Nanobody edits against ribonuclease VapC

Target, bacterial ribonuclease VapC (possibly a single domain): MIVTDANQLIYLYVRGGALTDRVDAVFRRDGDWAAPYLWRSEVRNALARMIRDSRIAMGEACAVLANAETLLKNQEYLVASPDVLALAIQSGCTAYDCEYVALAEALDVPLVTEDRDVLRAFPARAVSPEQFVKGG

Starting binder, a nanobody (VHH) of 119 residues: QVQLVESGGGLVQAGGSLRLSCAASGSSLEVINAGWYRQAPGKQRELVATISRKGSTRYADSVKGRFTISRDNAKNTVYLQMNSLKPEDTAVYYCRHNLKEGPLFSEYWGQGTQVTVSS

The two are predicted to dock like this:
């Protein structure tokens, strides 16, 4: 089991992006993904930006959300606010990013992310897609 | 009340095998993630193996190829088959379960079982 961020979900279902090959390798290594409910808001926000930039049509964006909801069925969680706040204060990362870290800590599983600030702040918990596929 | 009951520990010679069991009782809650951890005297508790509800497994490098985690959903039980045991495997072994409660989950720990590997 891994915790994944909103960007990995986008790369998995919005095909043709530069990082799609990396996320496919992560999924083949471990297809058992979990996320905090925040993933919905973050994916919606990213897709809305992509629609405004004419990178994806409305129908395609809705299909991405439906696919991600199917993947994460019964694998969406609430995290404790004190845990998120403690991680954010300790690391200087955003509270949004720390929701994903807090979930990975509580489940005692890797967080797979390309976020450089998260990887630097949480080197024992967060791993890049490349590191995850090769090391583990 | 949920209780995790560990069994199968004991004294074994190096190169021997043990099978640990962890049964969850007192709840019908869905087990999300289960695992085995160990703590040797004077050391921090460390992950040994995990298994997800979908059967995805992860192992510490020190036990890969020697230990196998499995689960029996009908018995609500998680197992750790330990083969080719070494003196360095001597520790108290704890099982850990995450149980799903809607969008929330709770963490449960067993009492621990002693594994001692003699040379």
């Amino acid at each position: 089991m891994i915790v994944t961020d909103a960007n990995q979900l986008i790369y998995l279902y919005v095909r043709g992006g530069a990082l799609t090959d990396r996320v496919d390798a992560v999924f083949r290594r471990d297809g058992d993904w979990a996320a905090p409910y925040l993933w919905r808001s973050e994916v919606r926000n990213a897709l809305a930006r992509m629609i405004r930039d004419s990178r994806i049509a409305m129908g395609e964006a809705c299909a991405v959300l439906a696919n991600a909801e199917t993947l994460l069925k019964n694998q969406e969680y609430l995290v404790a606010s004190p845990d998120v706040l403690a991680l954010a204060i300790q690391s200087g990362c955003t509270a949004y990013d720390c929701e994903y870290v807090a979930l990975a800590e509580a489940l005692d599983v890797p967080l797979v992310t390309e976020d450089r600030d998260v990887l630097r702040a949480f080197p024992a918990r967060a791993v890049s897609p490349e590191q995850f596929v090769k090391g583990g | 009340q949920v209780q995790l009951v560990e069994s199968g520990g004991g004294l074994v010679q190096a190169g021997g095998s043990l099978r640990l069991s962890c049964a969850a009782s007192g709840s019908s809650l869905e087990v999300i993630n289960a695992g085995w951890y160990r703590q040797a005297p004077g050391k921090q508790r460390e992950l040994v193996a995990t298994i997800s509800r979908k059967g995805s497994t992860r192992y510490a490098d020190s036990v890969k190829g020697r230990f196998t985690i499995s689960r029996d959903n009908a018995k609500n039980t998680v197992y750790l088959q330990m083969n080719s045991l070494k003196p360095e495997d001597t520790a108290v072994y704890y099982c850990r379960h995450n149980l799903k409660e809607g969008p929330l989950f709770s963490e449960y720990w067993g009492q621990g079982t002693q594994v001692t590997v003699s040379s």

The site on the target combined helical residues Y37, L71, L103, A106 and L107, strand residue D32, and loop residues M1, D30, K73 to A80, D108 to P110 and G135. Residues are numbered sequentially along each chain, without an antibody numbering scheme. All structures and outcomes here were predicted by computation, not measured, and real binding may differ.

Each candidate was made from the best design up to that point, called the current lead, and compared with it. The starting binder was the first lead. It had no reliable pose on the target, so its contacts could not be assigned.

1. P103G replaced a proline in the binder's CDR3 that had no established contacts. The candidate was predicted to bind less avidly than the current lead and was set aside. It too lacked a dependable pose. Proline restricts the backbone and glycine frees it, so a floppier loop may have been the cost.

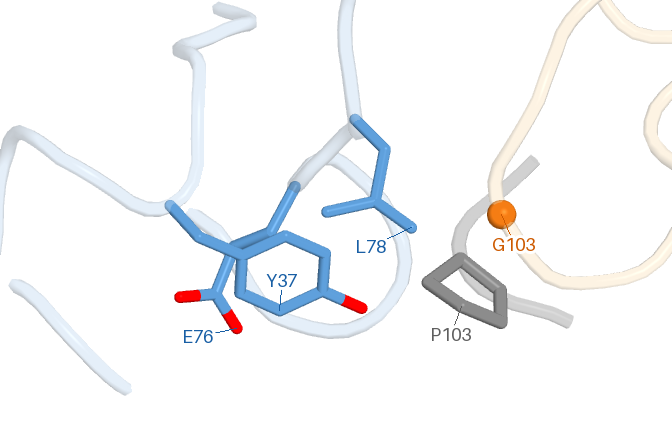
P103G near target Y37, E76 and L78, with the old side chain gray, the new one orange and target residues blue, as in all the close-ups. The close-ups each come from a single predicted structure, whose polar contacts are dashed; a bond that most other predictions lack is treated as absent in the text.

2. S56G removed a small hydroxyl side chain from the binder's CDR2, where no partner could be identified. Predicted binding stayed about level, and the lead kept S56. The pose was still uncertain, so this said little about what the serine might do in a well-seated binder.

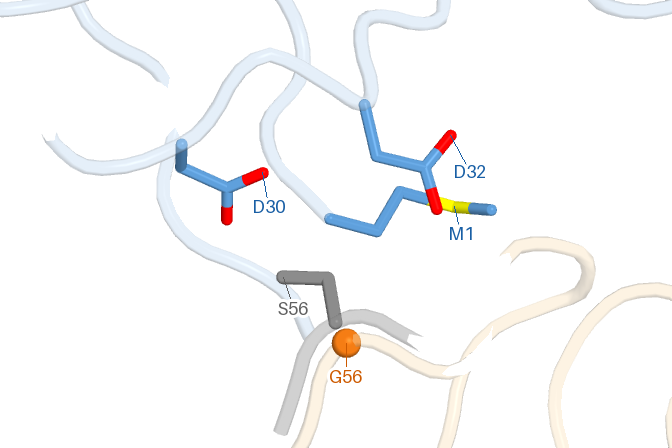
S56G with target M1, D30 and D32.

3. R58Y exchanged a CDR2 arginine of the binder, also without known contacts, for tyrosine. Under this variant, the modelled interaction was disfavoured, and the edit was dropped. No trustworthy pose emerged. Losing the positive charge or the flexible reach of arginine could have mattered.

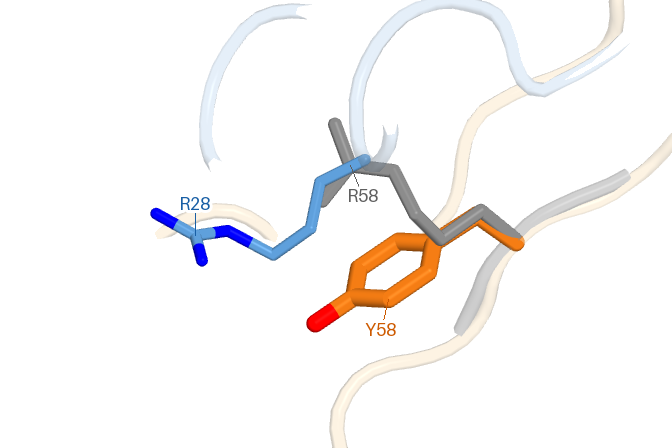
R58Y with target R28, the old binder laid onto the new pose.

4. S52Y put a large aromatic ring in place of a binder CDR2 serine whose partners were unresolved. The prediction was looser binding, and the serine stayed. The candidate's placement remained unclear, though the added bulk may have been hard to accommodate.

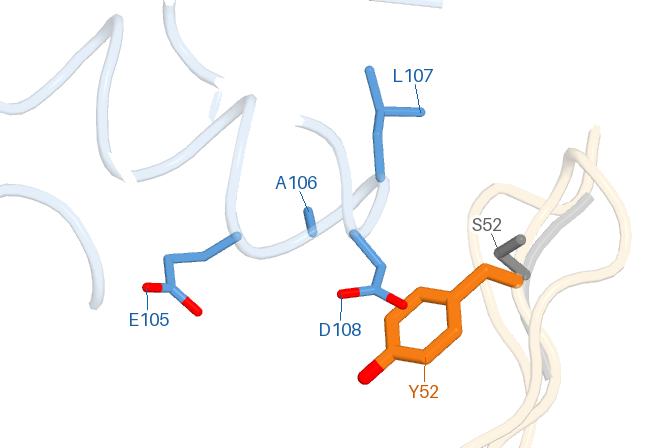
S52Y with target E105, A106, L107 and D108, the old binder laid onto the new pose.

5. I32R introduced a charge at a binder CDR1 isoleucine with no assigned contacts. Computed affinity was compromised, and the lead was unchanged. There was no firm pose to interpret, but a long, charged side chain would be a poor substitute if the position needed compact hydrophobic packing.

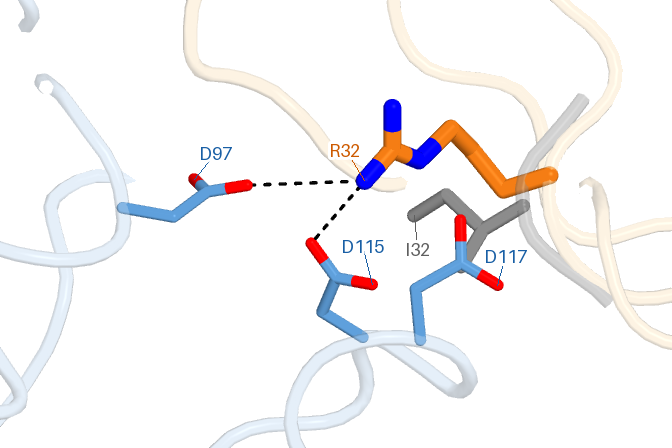
I32R with target D97, D115 and D117, the old binder laid onto the new pose.

6. R58S shortened the binder's CDR2 arginine, still without a defined partner, to serine. This edit was predicted to hinder binding and was not kept. The pose again stayed unsettled. A large and a small neutral replacement had now both fallen short, suggesting that arginine's charge or hydrogen bonding was useful.

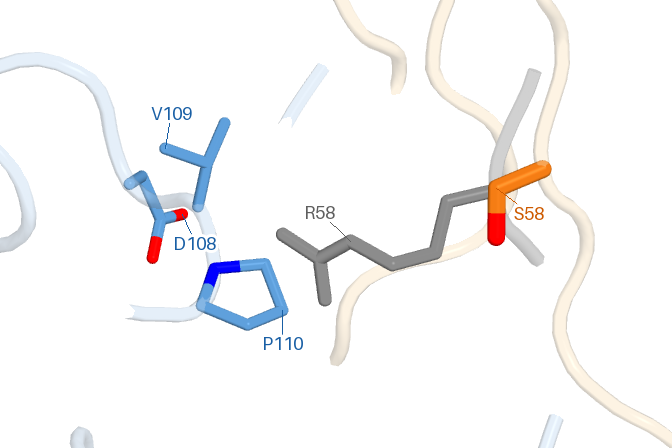
R58S with target D108, V109 and P110.

7. N98G stripped the side chain from a binder CDR3 asparagine whose contacts were unknown. The candidate was expected to bind less avidly than the current lead, so N98 remained. No reliable contacts appeared. Lost packing and extra backbone freedom were both possible causes.

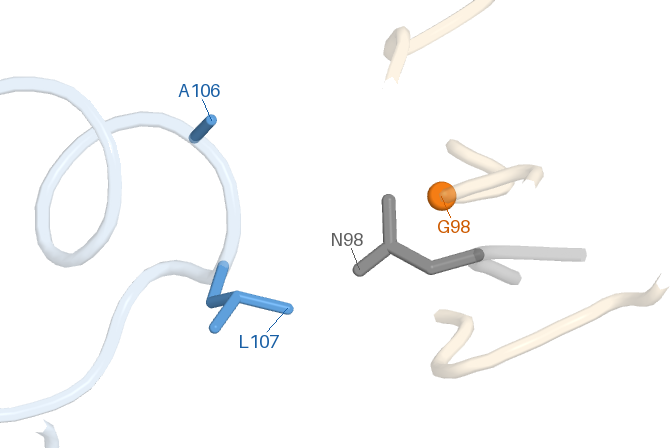
N98G with target A106 and L107.

8. S52N swapped the binder's CDR2 serine, which had no assignable contacts, for a somewhat larger polar residue. Predicted binding dropped, and the edit was discarded. With the pose still in doubt, the result suggested only that polarity was not enough to stand in for serine.

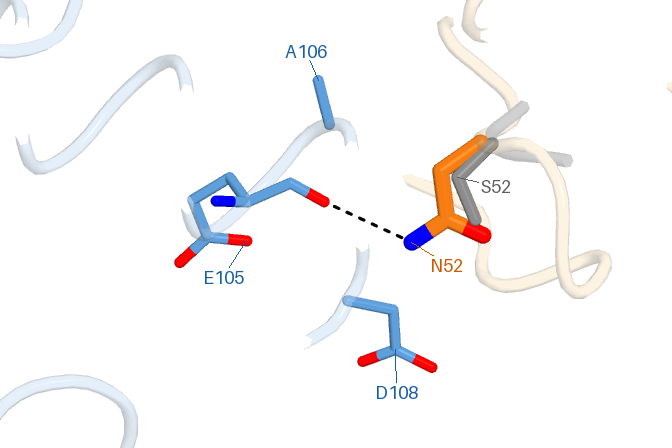
S52N with target E105, A106 and D108, the old binder laid onto the new pose.

9. S52R placed a long, positive side chain at that same serine, its partners still undetermined. The computed interaction was disfavoured, and the starting binder remained the lead. This candidate also lacked a credible pose. Aromatic, amide and charged replacements had all fared worse, and all were larger than serine, which hinted at limited room.

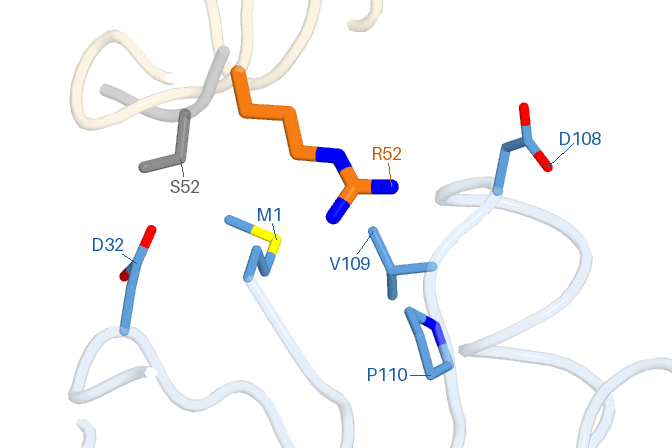
S52R with target M1, D32, D108, V109 and P110.

10. L104Y replaced a binder CDR3 leucine, with no established contacts, by tyrosine. The prediction was much tighter binding, and this candidate became the current lead. A defined pose appeared, with binder Y104 resting against target L78. The broad ring, with its polar tip, may have helped seat CDR3 along this hydrophobic part of the target's loop.

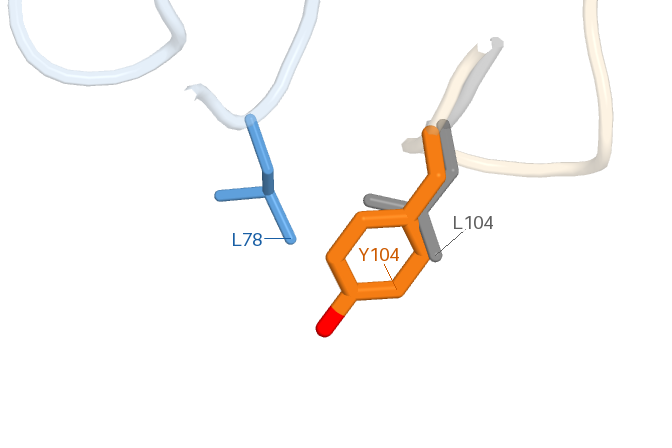
L104Y with target L78.

11. P103G was tried on the lead carrying L104Y. Here binder P103 lay against target Y37 and L78 and shared a backbone-to-backbone hydrogen bond with L78. Predicted affinity was severely compromised, and the proline was retained. The candidate no longer had a reliable pose. The proline ring probably both supplied nonpolar surface and held the backbone in position for that bond, and glycine could do neither.

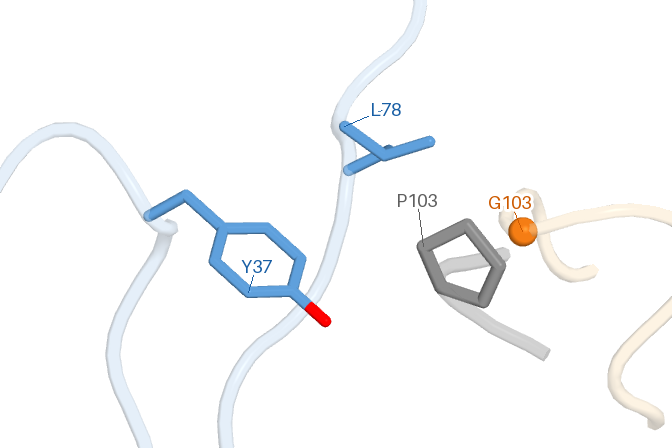
P103G with target Y37 and L78.

12. Y104F removed only the hydroxyl from binder Y104, which packed against target L78. This edit was predicted to hinder binding greatly, and the lead kept tyrosine. F104 still touched L78, so the contacts did not explain the loss. Since both leucine and phenylalanine fared far worse than tyrosine, the hydroxyl seemed important, although no hydrogen-bond partner on the target was identified.

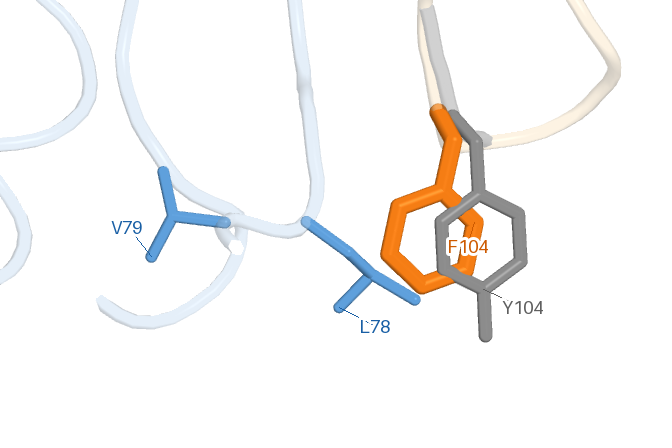
Y104F with target L78 and V79.

13. V31L enlarged a binder CDR1 valine that made no consistent contact with the target. The candidate was predicted to bind more avidly than the current lead and replaced it, carrying V31L/L104Y. L31 made no lasting contact either. The benefit may have been indirect, perhaps through the shape of CDR1, but the contacts offered no explanation.

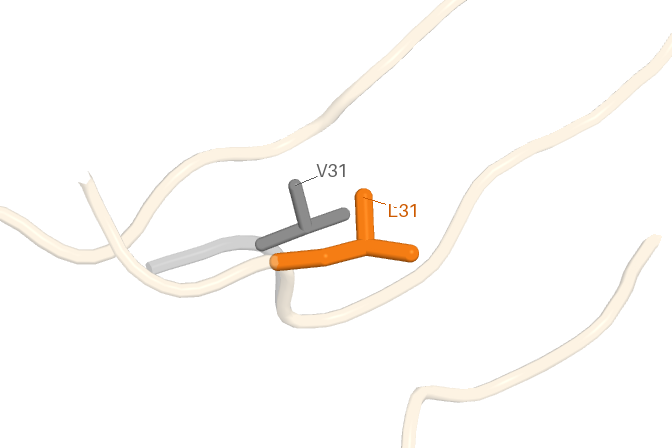
V31L, with no target residue close enough to be drawn.

14. P103G was applied to the V31L/L104Y lead, in which binder P103 again packed against target Y37 and L78 and hydrogen-bonded to L78 through the backbone. Modelled binding dropped sharply, and the edit was rejected. G103 only grazed L78. Hydrogen bonds from binder R58 to the backbone of target D108, and from binder K100 to the backbone of target E76, also disappeared. These wider losses suggested that the proline helped position the binder as a whole.

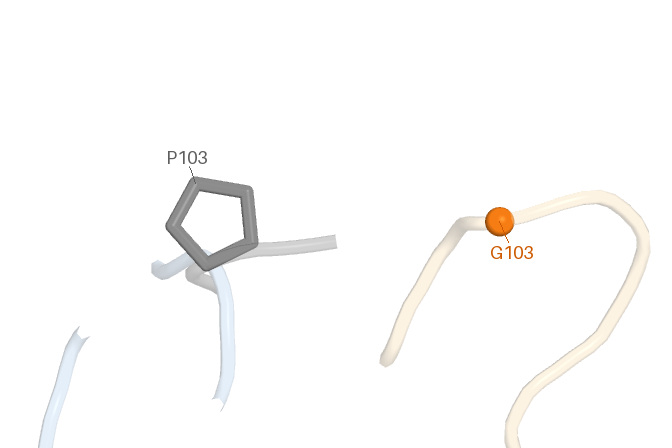
P103G, the old binder laid onto the new pose, with no target residue close enough to be drawn.

15. I32L moved the branch point of a binder CDR1 side chain that nestled against target M1, Y77 and L107. Under this variant, the predicted interaction was strongly disfavoured, and I32 stayed. The pose became unreliable. Leucine matches isoleucine in size and is similarly hydrophobic, so together with I32R this pointed to a need for isoleucine's particular shape, with its branch next to the backbone.

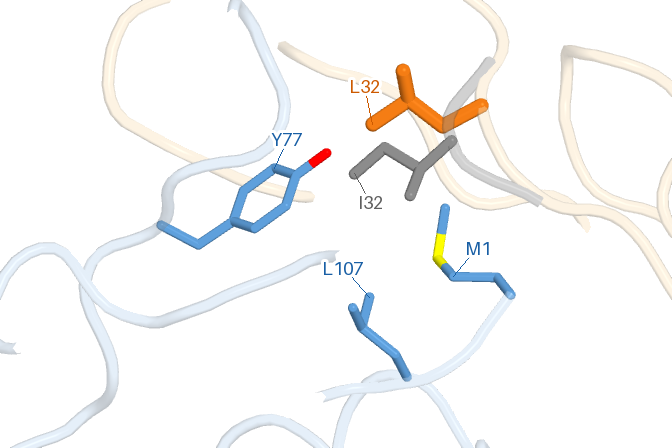
I32L with target M1, Y77 and L107, the variant laid onto the earlier design's pose.

16. N98T put a shorter, branched residue in place of binder N98, which packed against target L107. The prediction was looser binding, and the lead was unchanged. T98 made only glancing contact with L107. Both threonine and glycine reach less far than asparagine and lack its amide, so either feature could have accounted for the preference.

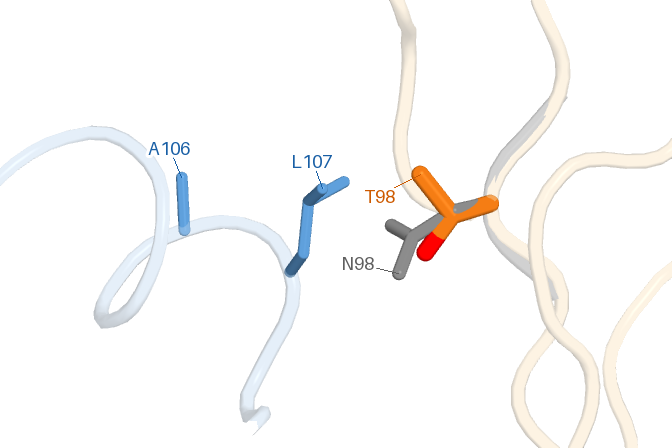
N98T with target A106 and L107.

17. F105P replaced a binder CDR3 phenylalanine that lay against target Y77, L103, A106 and L107. Computed affinity improved, and the candidate became the lead. P105 kept the contacts with target Y77 and L107 but not the others, while binder Y104 gained contact with target V79. Binder K100 lost its hydrogen bond to the backbone of target E76, and binder P103 no longer packed against target Y37. A stiffer CDR3 that seated Y104 better may have outweighed these losses.

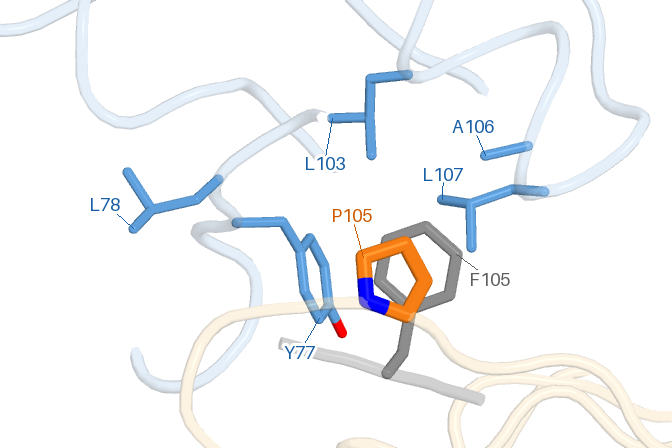
F105P with target Y77, L78, L103, A106 and L107.

The best design overall carried V31L/L104Y/F105P. It had a confidently modelled interface and was predicted to bind far better than the starting binder.

Final sequence: QVQLVESGGGLVQAGGSLRLSCAASGSSLELINAGWYRQAPGKQRELVATISRKGSTRYADSVKGRFTISRDNAKNTVYLQMNSLKPEDTAVYYCRHNLKEGPYPSEYWGQGTQVTVSS

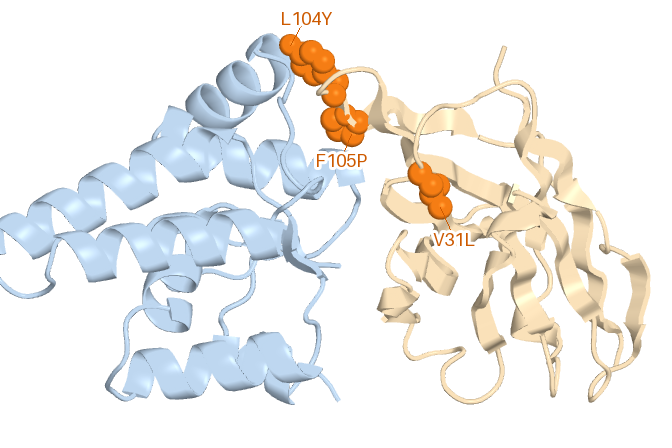
The whole final complex, with the target pale blue, the binder pale orange and the side chains that differ from the start as orange spheres.

The predictions favoured a binder that met the target's hydrophobic surface with precisely shaped residues and a restrained CDR3. Binder P103, Y104 and P105 carried this part of the interface. P103 packed against target L78 and bonded to its backbone, Y104 covered target L78 and V79, and P105 met target Y77 and L107. Nearby, binder I32 fitted against target M1, Y77 and L107, binder N98 against L107, and binder K100 against Y77. Leucine was preferred to valine at binder position 31, without steady target contact.

Polar side chains held the rest of the modelled interface. In CDR2, the small S52 hydrogen-bonded to target D32 and touched M1. S56 bonded to target D30 and the M1 backbone, and both S56 and K54 lay against D32. The long R58 reached the backbone of target D108 and packed against P110. Binder N33 and R96 bonded to the backbones of target L107 and A106 respectively, and the binder's framework Y37 bonded to target D108. N33, Y37, K54, R96 and K100 were never edited, and S52, S56 and R58 were varied only before a pose was established, so the evidence for their roles was weaker.

On the binder, the predictions argued against glycine at 103, leucine or phenylalanine at 104, leucine or arginine at 32, glycine or threonine at 98, larger residues at 52, and tyrosine or serine at 58. They favoured shape and backbone restraint over sheer contact area, and even the conservative edits I32L and Y104F carried large predicted penalties.